# Tuning a minibinder against a Marinimicrobia thioredoxin

A phenylalanine near the end of the chain is the only aromatic residue at this site on thiol reductase thioredoxin from a Marinimicrobia bacterium. It shares a largely helical surface with aliphatic side chains and many carboxylates. Every structure and binding effect described here comes from computation, and however plausible, none has been measured.

Target sequence: MINMEKNKFTLLIFIMSTMIAQIPQLTADEKTGKPMIVGLSQRSDYEDSKHFKQWFKEEYESYVIDEETLALTSAIEDEIKIECFMGTWCGDSRREVPRFYKILDLIKFNEKNLKIVSVDRGKVSPGGEEKGKNIHHVPTMIFYSQGQELGRIIEYPVGTLEEDVVDIIFGNPPTPNYADWKPGEMVNH

Starting minibinder, 66 residues: NDDDENLEAEVLAEKEGPILKESLSGEEKKALASILVLNIRKAKRKGKTGSPLYKYYKAMFAVVTA

Backbone model:
């Protein structure tokens, strides 16, 4: 009885700890003092947030997509997985991430295949999802097929956002921004 | 004229596409689709979407990926 009660209590604490770790943490941007989130995130953490919903909605609604370009994605047979790293503190992320969601909506991308992570100004998340991914600028969208990286978009597209998406998923990735960036060239604040 | 050449390009793709599709493996079809996308994208960047070659690539893409 006592050991069963201790095990239930320990399990409850473990469940609560894992729930907290799976929810992005609201904190203060160290540079501006404004709200930011860090950690594994989902669309509603931006779109439904009192802190982020205004810029999310504005960019989503105003972006005009080249639908003829996106229609080429109808030929994709492979399952595509995407990892997106962004900072709510970052103007480029606030611009590109809502636009990216609009593209994903138009192509009816299964959002279960999207992993999005909010990082701090050091490009670090509490869960360490950025480790080994060479995340030096945000936003960064990394595209995979069958566990292999097809390509990535770093900070902003080299063409339009939809053009880069199409080119990457069909195996013709453009050279991304900062392709010559070296690990010793850390961005200082 | 350009309209007649565009129609001929589309007809050619409609004749060639099914034959090519039938003769290719799944991996070869993916490679062809990628080449077609690349060329469609290149033509669009150059402002050549009214050309017979663009029409051929678009029509071939539609047949091969159907």
């Amino acid at each position: 009885m006592i050991n069963m009660e201790k095990n239930k209590f320990t399990l409850l604490i473990f469940i609560m700890s894992t729930m907290i770790a799976q929810i992005p943490q609201l904190t203060a941007d160290e540079k501006t003092g404004k709200p930011m989130i860090v950690g594994l995130s989902q669309r509603s953490d931006y779109e439904d947030s009192k802190h982020f919903k205004q810029w999310f909605k504005e960019e989503y609604e105003s972006y005009v997509i080249d639908e003829e370009t996106l229609a080429l994605t109808s030929a994709i047979e492979d399952e595509i997985k995407i990892e997106c790293f962004m900072g709510t503190w970052c103007g480029d992320s606030r611009r590109e991430v809502p636009r990216f969601y609009k593209i994903l909506d138009l192509i009816k991308f299964n959002e279960k295949n999207l992993k999005i992570v909010s990082v701090d100004r050091g490009k670090v998340s509490p869960g360490g999802e950025e480790k080994g991914k060479n995340i030096h600028h945000v936003p960064t969208m990394i595209f995979y097929s069958q566990g292999q990286e097809l390509g990535r978009i770093i900070e902003y597209p080299v063409g339009t956002l939809e053009e880069d998406v199409v080119d990457i998923i069909f195996g013709n990735p453009p050279t991304p921004n900062y392709a010559d960036w070296k690990p010793g060239e850390m961005v200082n604040h | 004229n350009d309209d007649d050449e565009n129609l001929e390009a589309e007809v050619l793709a409609e004749k060639e596409g099914p034959i090519l599709k039938e003769s290719l493996s799944g991996e070869e079809k993916k490679a062809l689709a990628s080449i077609l996308v690349l060329n469609i994208r290149k033509a669009k960047r150059k402002g050549k979407t009214g050309s017979p070659l663009y029409k051929y690539y678009k029509a071939m893409f539609a047949v091969v990926t159907a």

The binder meets the site with its second and third helices. Its V37 rests on that phenylalanine, the target's F170, while its I40 and F61 lie against L72, and F61 and T65 against A75. Polar contacts come from the binder's K30, S34, R41, K44, Y54 and K58. Each variant is built on the running best, initially this design.

## K44E

The K44E variant is predicted to bind far worse than the running best. In helix 2, the binder's K44 forms a salt bridge with the target's D66 and a hydrogen bond to T69. With glutamate there, no reliable binding mode emerges, probably because an attraction to D66 becomes a repulsion. The edit is dropped.

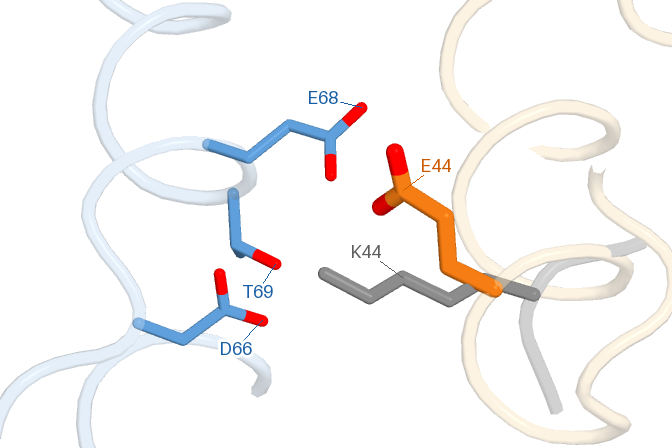
K44E laid onto the earlier pose near D66, E68 and T69, with the old side chain gray, the new one orange and target residues blue. Dashes in these pictures mark polar contacts in a single prediction; a bond that most other predictions lack is treated as absent in the text.

## I40L

Carrying I40L, the binder is expected to attach about as firmly as before. Isoleucine in helix 2 sits against the target's L72, whereas leucine only grazes it. The side chain stays hydrophobic, and the looser fit apparently costs little. I40 stays.

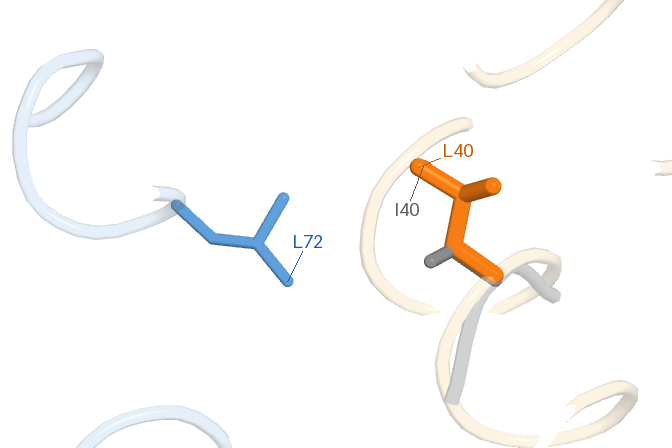
I40L beside the target's L72.

## S34L

The S34L variant seems, in the models, to bind less strongly than the running best. The binder's S34, in helix 2, hydrogen bonds to the backbone of the target's F170, and a backbone hydrogen bond links it to N172. The variant cannot be placed with confidence. Losing the hydroxyl without a well-fitting replacement may be the cause, and serine is retained.

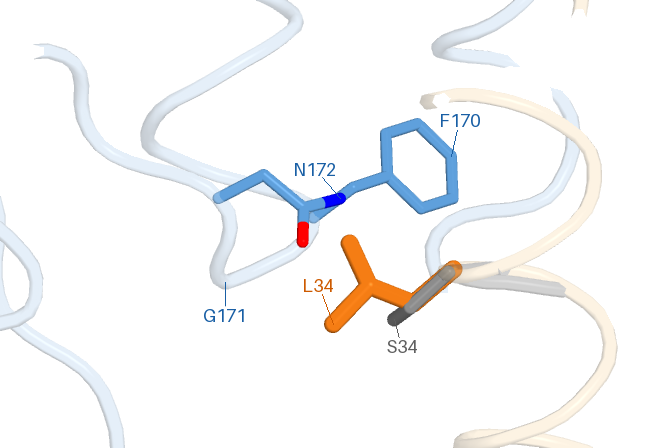
S34L laid onto the earlier pose near the target's F170, G171 and N172.

## P52I

Set against the running best, P52I has equivalent predicted binding. Neither proline nor isoleucine at this helix 3 position keeps a steady contact with the target, so the edit has little to act on. It is not kept.

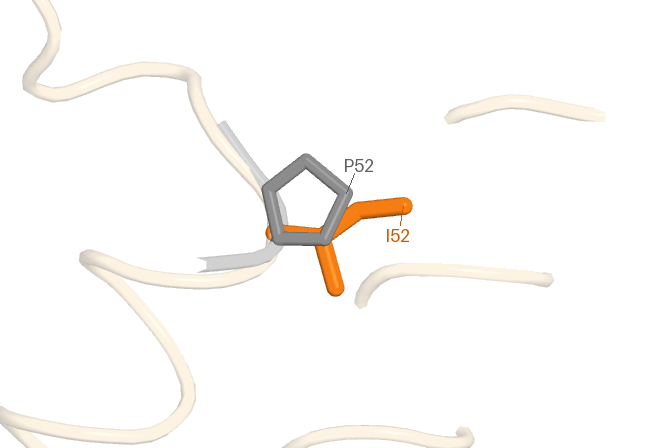
P52I, with no target residue close enough to draw.

## R41D

With R41D, the binder is predicted to hold on less firmly. The binder's R41, in helix 2, lies along the target's E163 and D167 and forms salt bridges with both. Aspartate leaves the pose uncertain. It presumably suffers from bringing negative charge to an acidic patch while offering little nonpolar surface. Arginine remains.

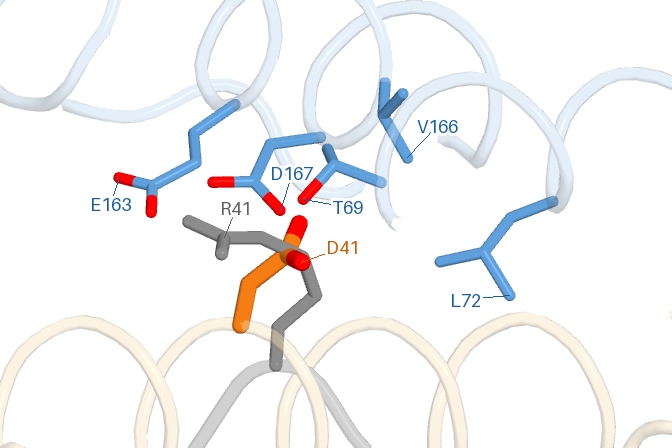
R41D among the target's L72, E163, V166 and D167.

## K30R

The K30R variant appears to bind about as strongly as the running best in the prediction. Lysine, early in helix 2, pairs with the target's D78; arginine instead leans against neighboring E77 and pairs with that. One salt bridge replaces another on the same acidic loop, seemingly an even trade. K30 stays.

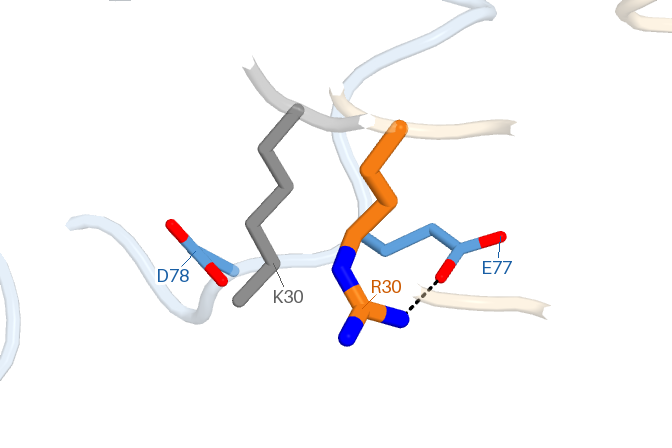
K30R beside the target's E77 and D78.

## S34Y/K58L

The S34Y/K58L variant has far better computed binding than the running best. In place of serine's hydrogen bonds to F170 and N172, the binder's Y34 lies against the target's D167, F170 and N172 and hydrogen bonds to D167. In helix 3, K58L gives up a salt bridge with E68, and the leucine finds no steady partner. Elsewhere, the binder's R45 gains a salt bridge with E163, and its F61 reaches F170.

Tyrosine offers a broad ring together with a hydroxyl, which could explain why it suits a position where leucine did not. The edits arrive together, however, so neither can be given the credit. Both are carried forward in the new running best.

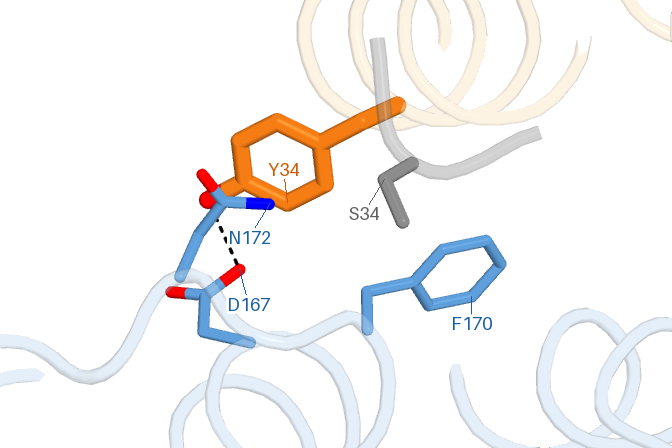
S34Y against the target's D167, F170 and N172.

## A33G/R41Y

Carrying A33G/R41Y, the binder is expected to attach far less firmly. Both positions are in helix 2, where A33 just brushes the target's F170 and R41 pairs with E163 and D167. The variant has no dependable pose. Glycine may loosen the helix and tyrosine may fit poorly, but this pair cannot separate those effects. Neither edit is kept.

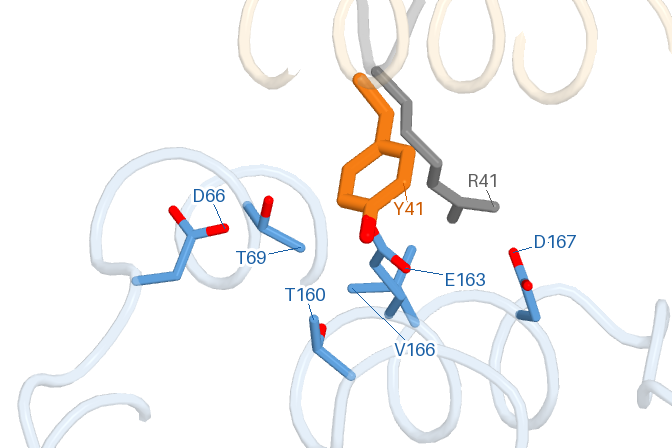
R41Y laid onto the earlier pose near the target's T69, E163, V166 and D167.

## K30E

The K30E variant is modelled as binding far less strongly than the running best. By now the binder's K30 only skims the target's D78 and F170. Glutamate makes no lasting contact, and the binder's I40 also loses its hold on L72. Since arginine was tolerated, the likely problem is negative charge facing E77 and D78, whose repulsion needs no direct contact. Lysine stays.

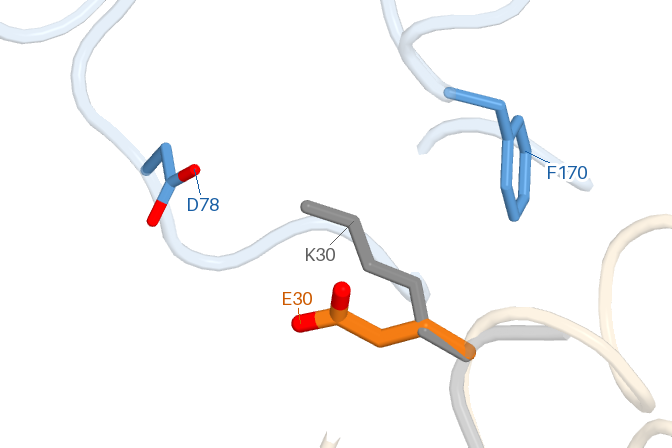
K30E near the target's D78 and F170.

## S25P

Compared with the running best, S25P is predicted to bind equally well. The position lies in a binder loop, and neither residue engages the target steadily. Proline's more restricted backbone brings no evident benefit, so serine remains.

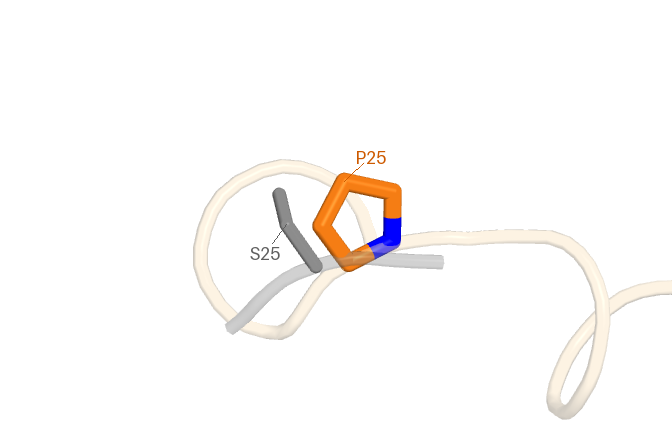
S25P, with no target residue near enough to be shown.

## R41Y

With R41Y alone, the binder is expected to attach far less firmly. The arginine's salt bridges to the target's E163 and D167 are given up, and again no trustworthy pose results. This edit is therefore enough to do the damage without A33G. A rigid, bulky ring may be hard to accommodate where the flexible arginine fits. The edit is discarded.

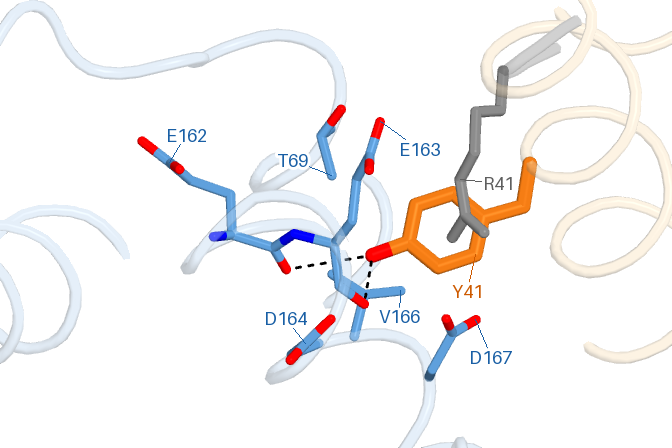
R41Y among the target's T69, E163, V166 and D167.

## L38F

The L38F variant seems, by prediction, to bind more strongly than the running best. Leucine in helix 2 has no steady target contact, but phenylalanine reaches the target's N172, and the pose shifts. The binder's Y34 leaves D167 and N172, settles against I76 and hydrogen bonds to D78, while its K30 comes to rest on E77. The gain may owe as much to this reseating as to the ring's own contact. L38F joins the running best.

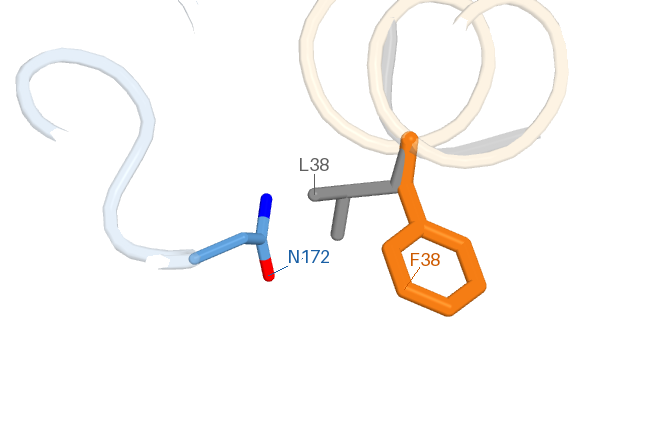
L38F beside the target's N172, with the old binder laid onto the new pose.

## K44W

The computed binding of K44W matches that of the running best. In the current pose the binder's K44 hydrogen bonds to the target's T69; tryptophan instead spreads across E68, T69 and L72. The added surface plausibly compensates for the lost polar contact. Taken with K44E, this suggests that position 44 can do without positive charge but tolerates negative charge poorly. Lysine is retained.

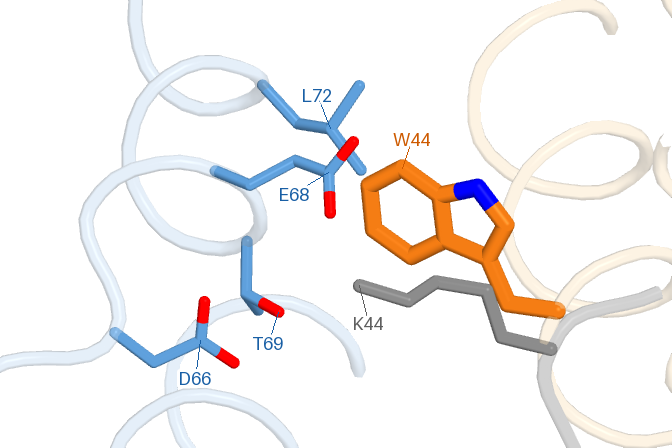
K44W near the target's D66, E68, T69 and L72.

## R41I

Carrying R41I, the binder is predicted to attach more firmly. The binder's R41 now lies against the target's L72, E163, V166 and D167, with salt bridges to both acids. Isoleucine keeps the contacts with L72, V166 and D167. A helical turn away, the binder's R45 settles onto E163 and pairs with E163 and D164, while Y34 loses its hydrogen bond to D78.

The inference is that a compact hydrophobic side chain suits L72 and V166, leaving R45 to serve the acids. Aspartate would be too polar for this role and tyrosine too bulky, though both were tried before the pose shifted. R41I is carried forward.

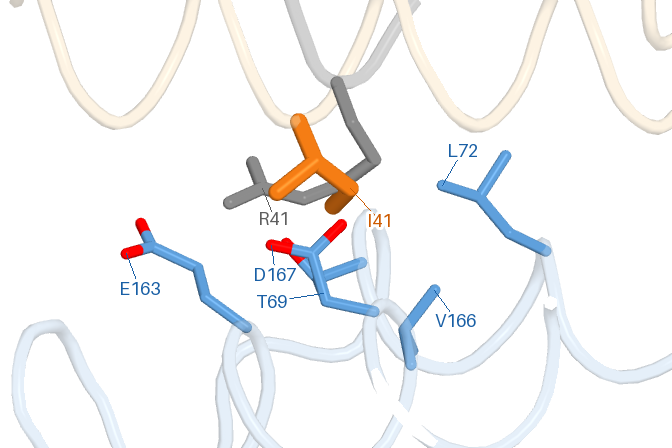
R41I against the target's L72, V166 and D167, with E163 nearby.

## I41A/R45Y

The I41A/R45Y variant appears in the models to bind far less strongly than the running best. The binder's I41 covers L72, V166 and D167, while its R45 forms salt bridges with E163, D164 and D167 and hydrogen bonds to the E163 backbone. The variant finds no convincing placement. Alanine removes hydrophobic bulk and tyrosine removes the charge, so either or both could be responsible. Both edits are dropped.

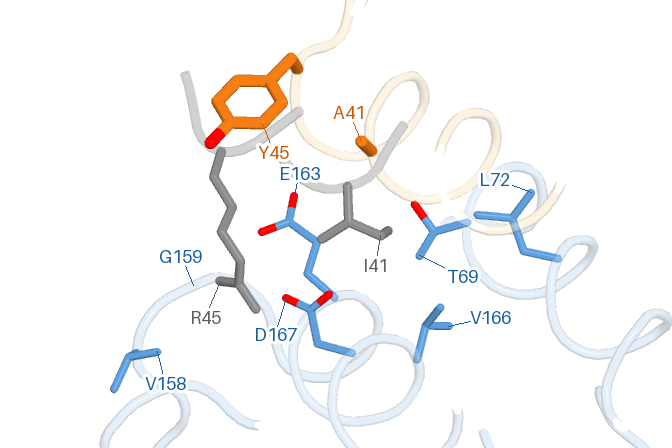
I41A/R45Y laid onto the earlier pose near the target's L72, E163, V166 and D167.

## F61Q

Against the running best, F61Q is predicted to bind far worse. The binder's F61, in helix 3, rests on the target's L72 and A75. Glutamine touches A71 and L72 but loses A75, and its polar amide is probably a poor substitute for a ring on this nonpolar surface. F61 stays.

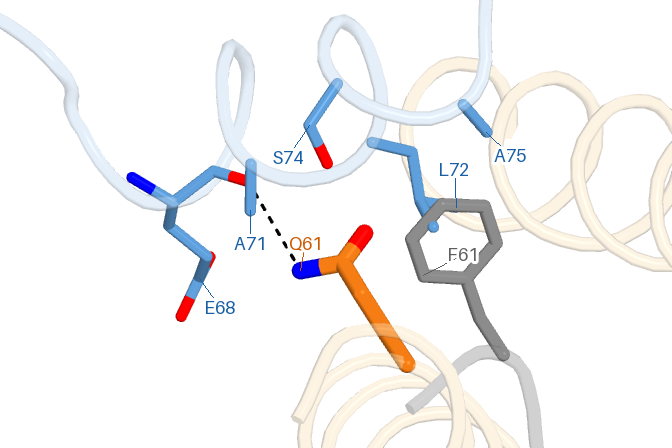
F61Q near the target's A71, L72 and A75.

## Y54K

With Y54K, the binder is expected to hold far less firmly. The binder's Y54, in helix 3, lies against the target's E68 and hydrogen bonds to it. Lysine might look a natural partner for glutamate, yet the variant has no well-defined pose. The ring and its precisely placed hydroxyl seem to matter more than complementary charge. Tyrosine is kept.

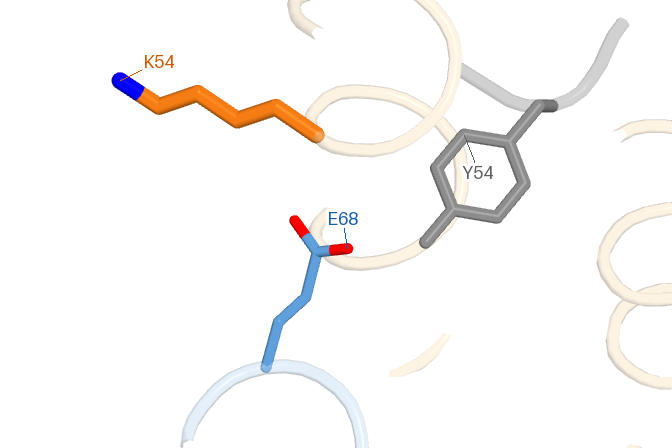
Y54K laid onto the earlier pose beside the target's E68.

## Y34P

The Y34P variant is modelled as binding far less strongly than the running best. The binder's Y34 lies against the target's I76 and F170, whereas proline makes only a backbone hydrogen bond to N172. The binder's T65 gains contact with A75, but its V37 and I41 come away from L72, and its L58 from E68. Proline both removes the ring and probably distorts helix 2, which would explain losses so far from the edit. Y34 remains.

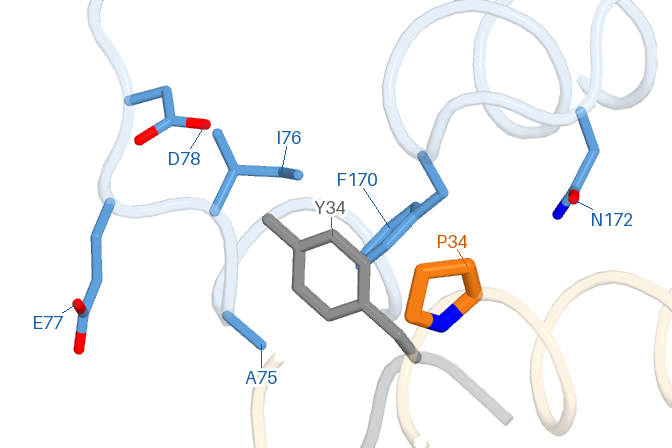
Y34P near the target's I76, D78, F170 and N172.

## What this target wants from a binder

The best design overall carries S34Y/L38F/R41I/K58L. It is predicted to bind far better than the starting design, and its interface is modelled with confidence.

Final sequence: NDDDENLEAEVLAEKEGPILKESLSGEEKKALAYILVFNIIKAKRKGKTGSPLYKYYLAMFAVVTA

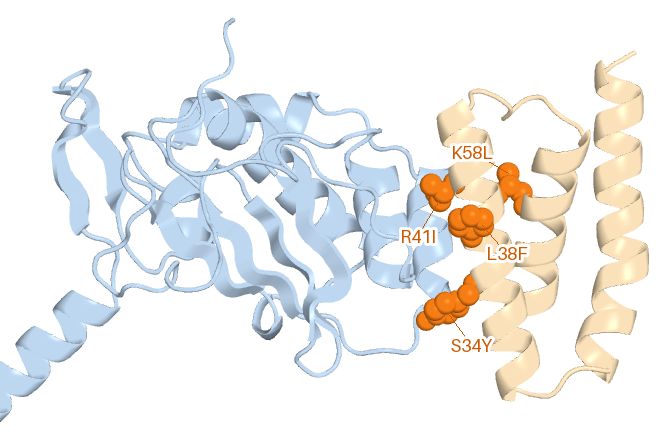
The final complex, with the target pale blue, the binder pale orange and side chains that differ from the start as orange spheres.

The predictions favor nonpolar cover for the target's L72, A75, V166 and F170. The binder supplies it with aliphatic side chains at V37, I40 and I41 and an aromatic ring at F61. Further rings suit three other binder positions: Y34 against I76 and F170, F38 against N172, and Y54 against E68, where the hydroxyl also hydrogen bonds. The binder's L58 ends up touching E68, but its own contribution is never isolated.

Around that center, the predictions favor basic side chains facing the target's acids. The binder's K30 meets E77 and D78, its K44 meets D66 and E68, and its R45 meets E163, D164 and D167. There is some latitude: arginine serves about equally at 30 and tryptophan at 44, while the tested edits at 25 and 52, away from the interface, make little difference.

The models argue against acidic residues at binder positions 30, 41 and 44, tyrosine at 41, leucine or proline at 34, glutamine at 61, and stripping bulk from 41 together with charge from 45. Nor does positive charge help everywhere on this acidic surface: the predictions prefer tyrosine to lysine at 54, and isoleucine to arginine at 41.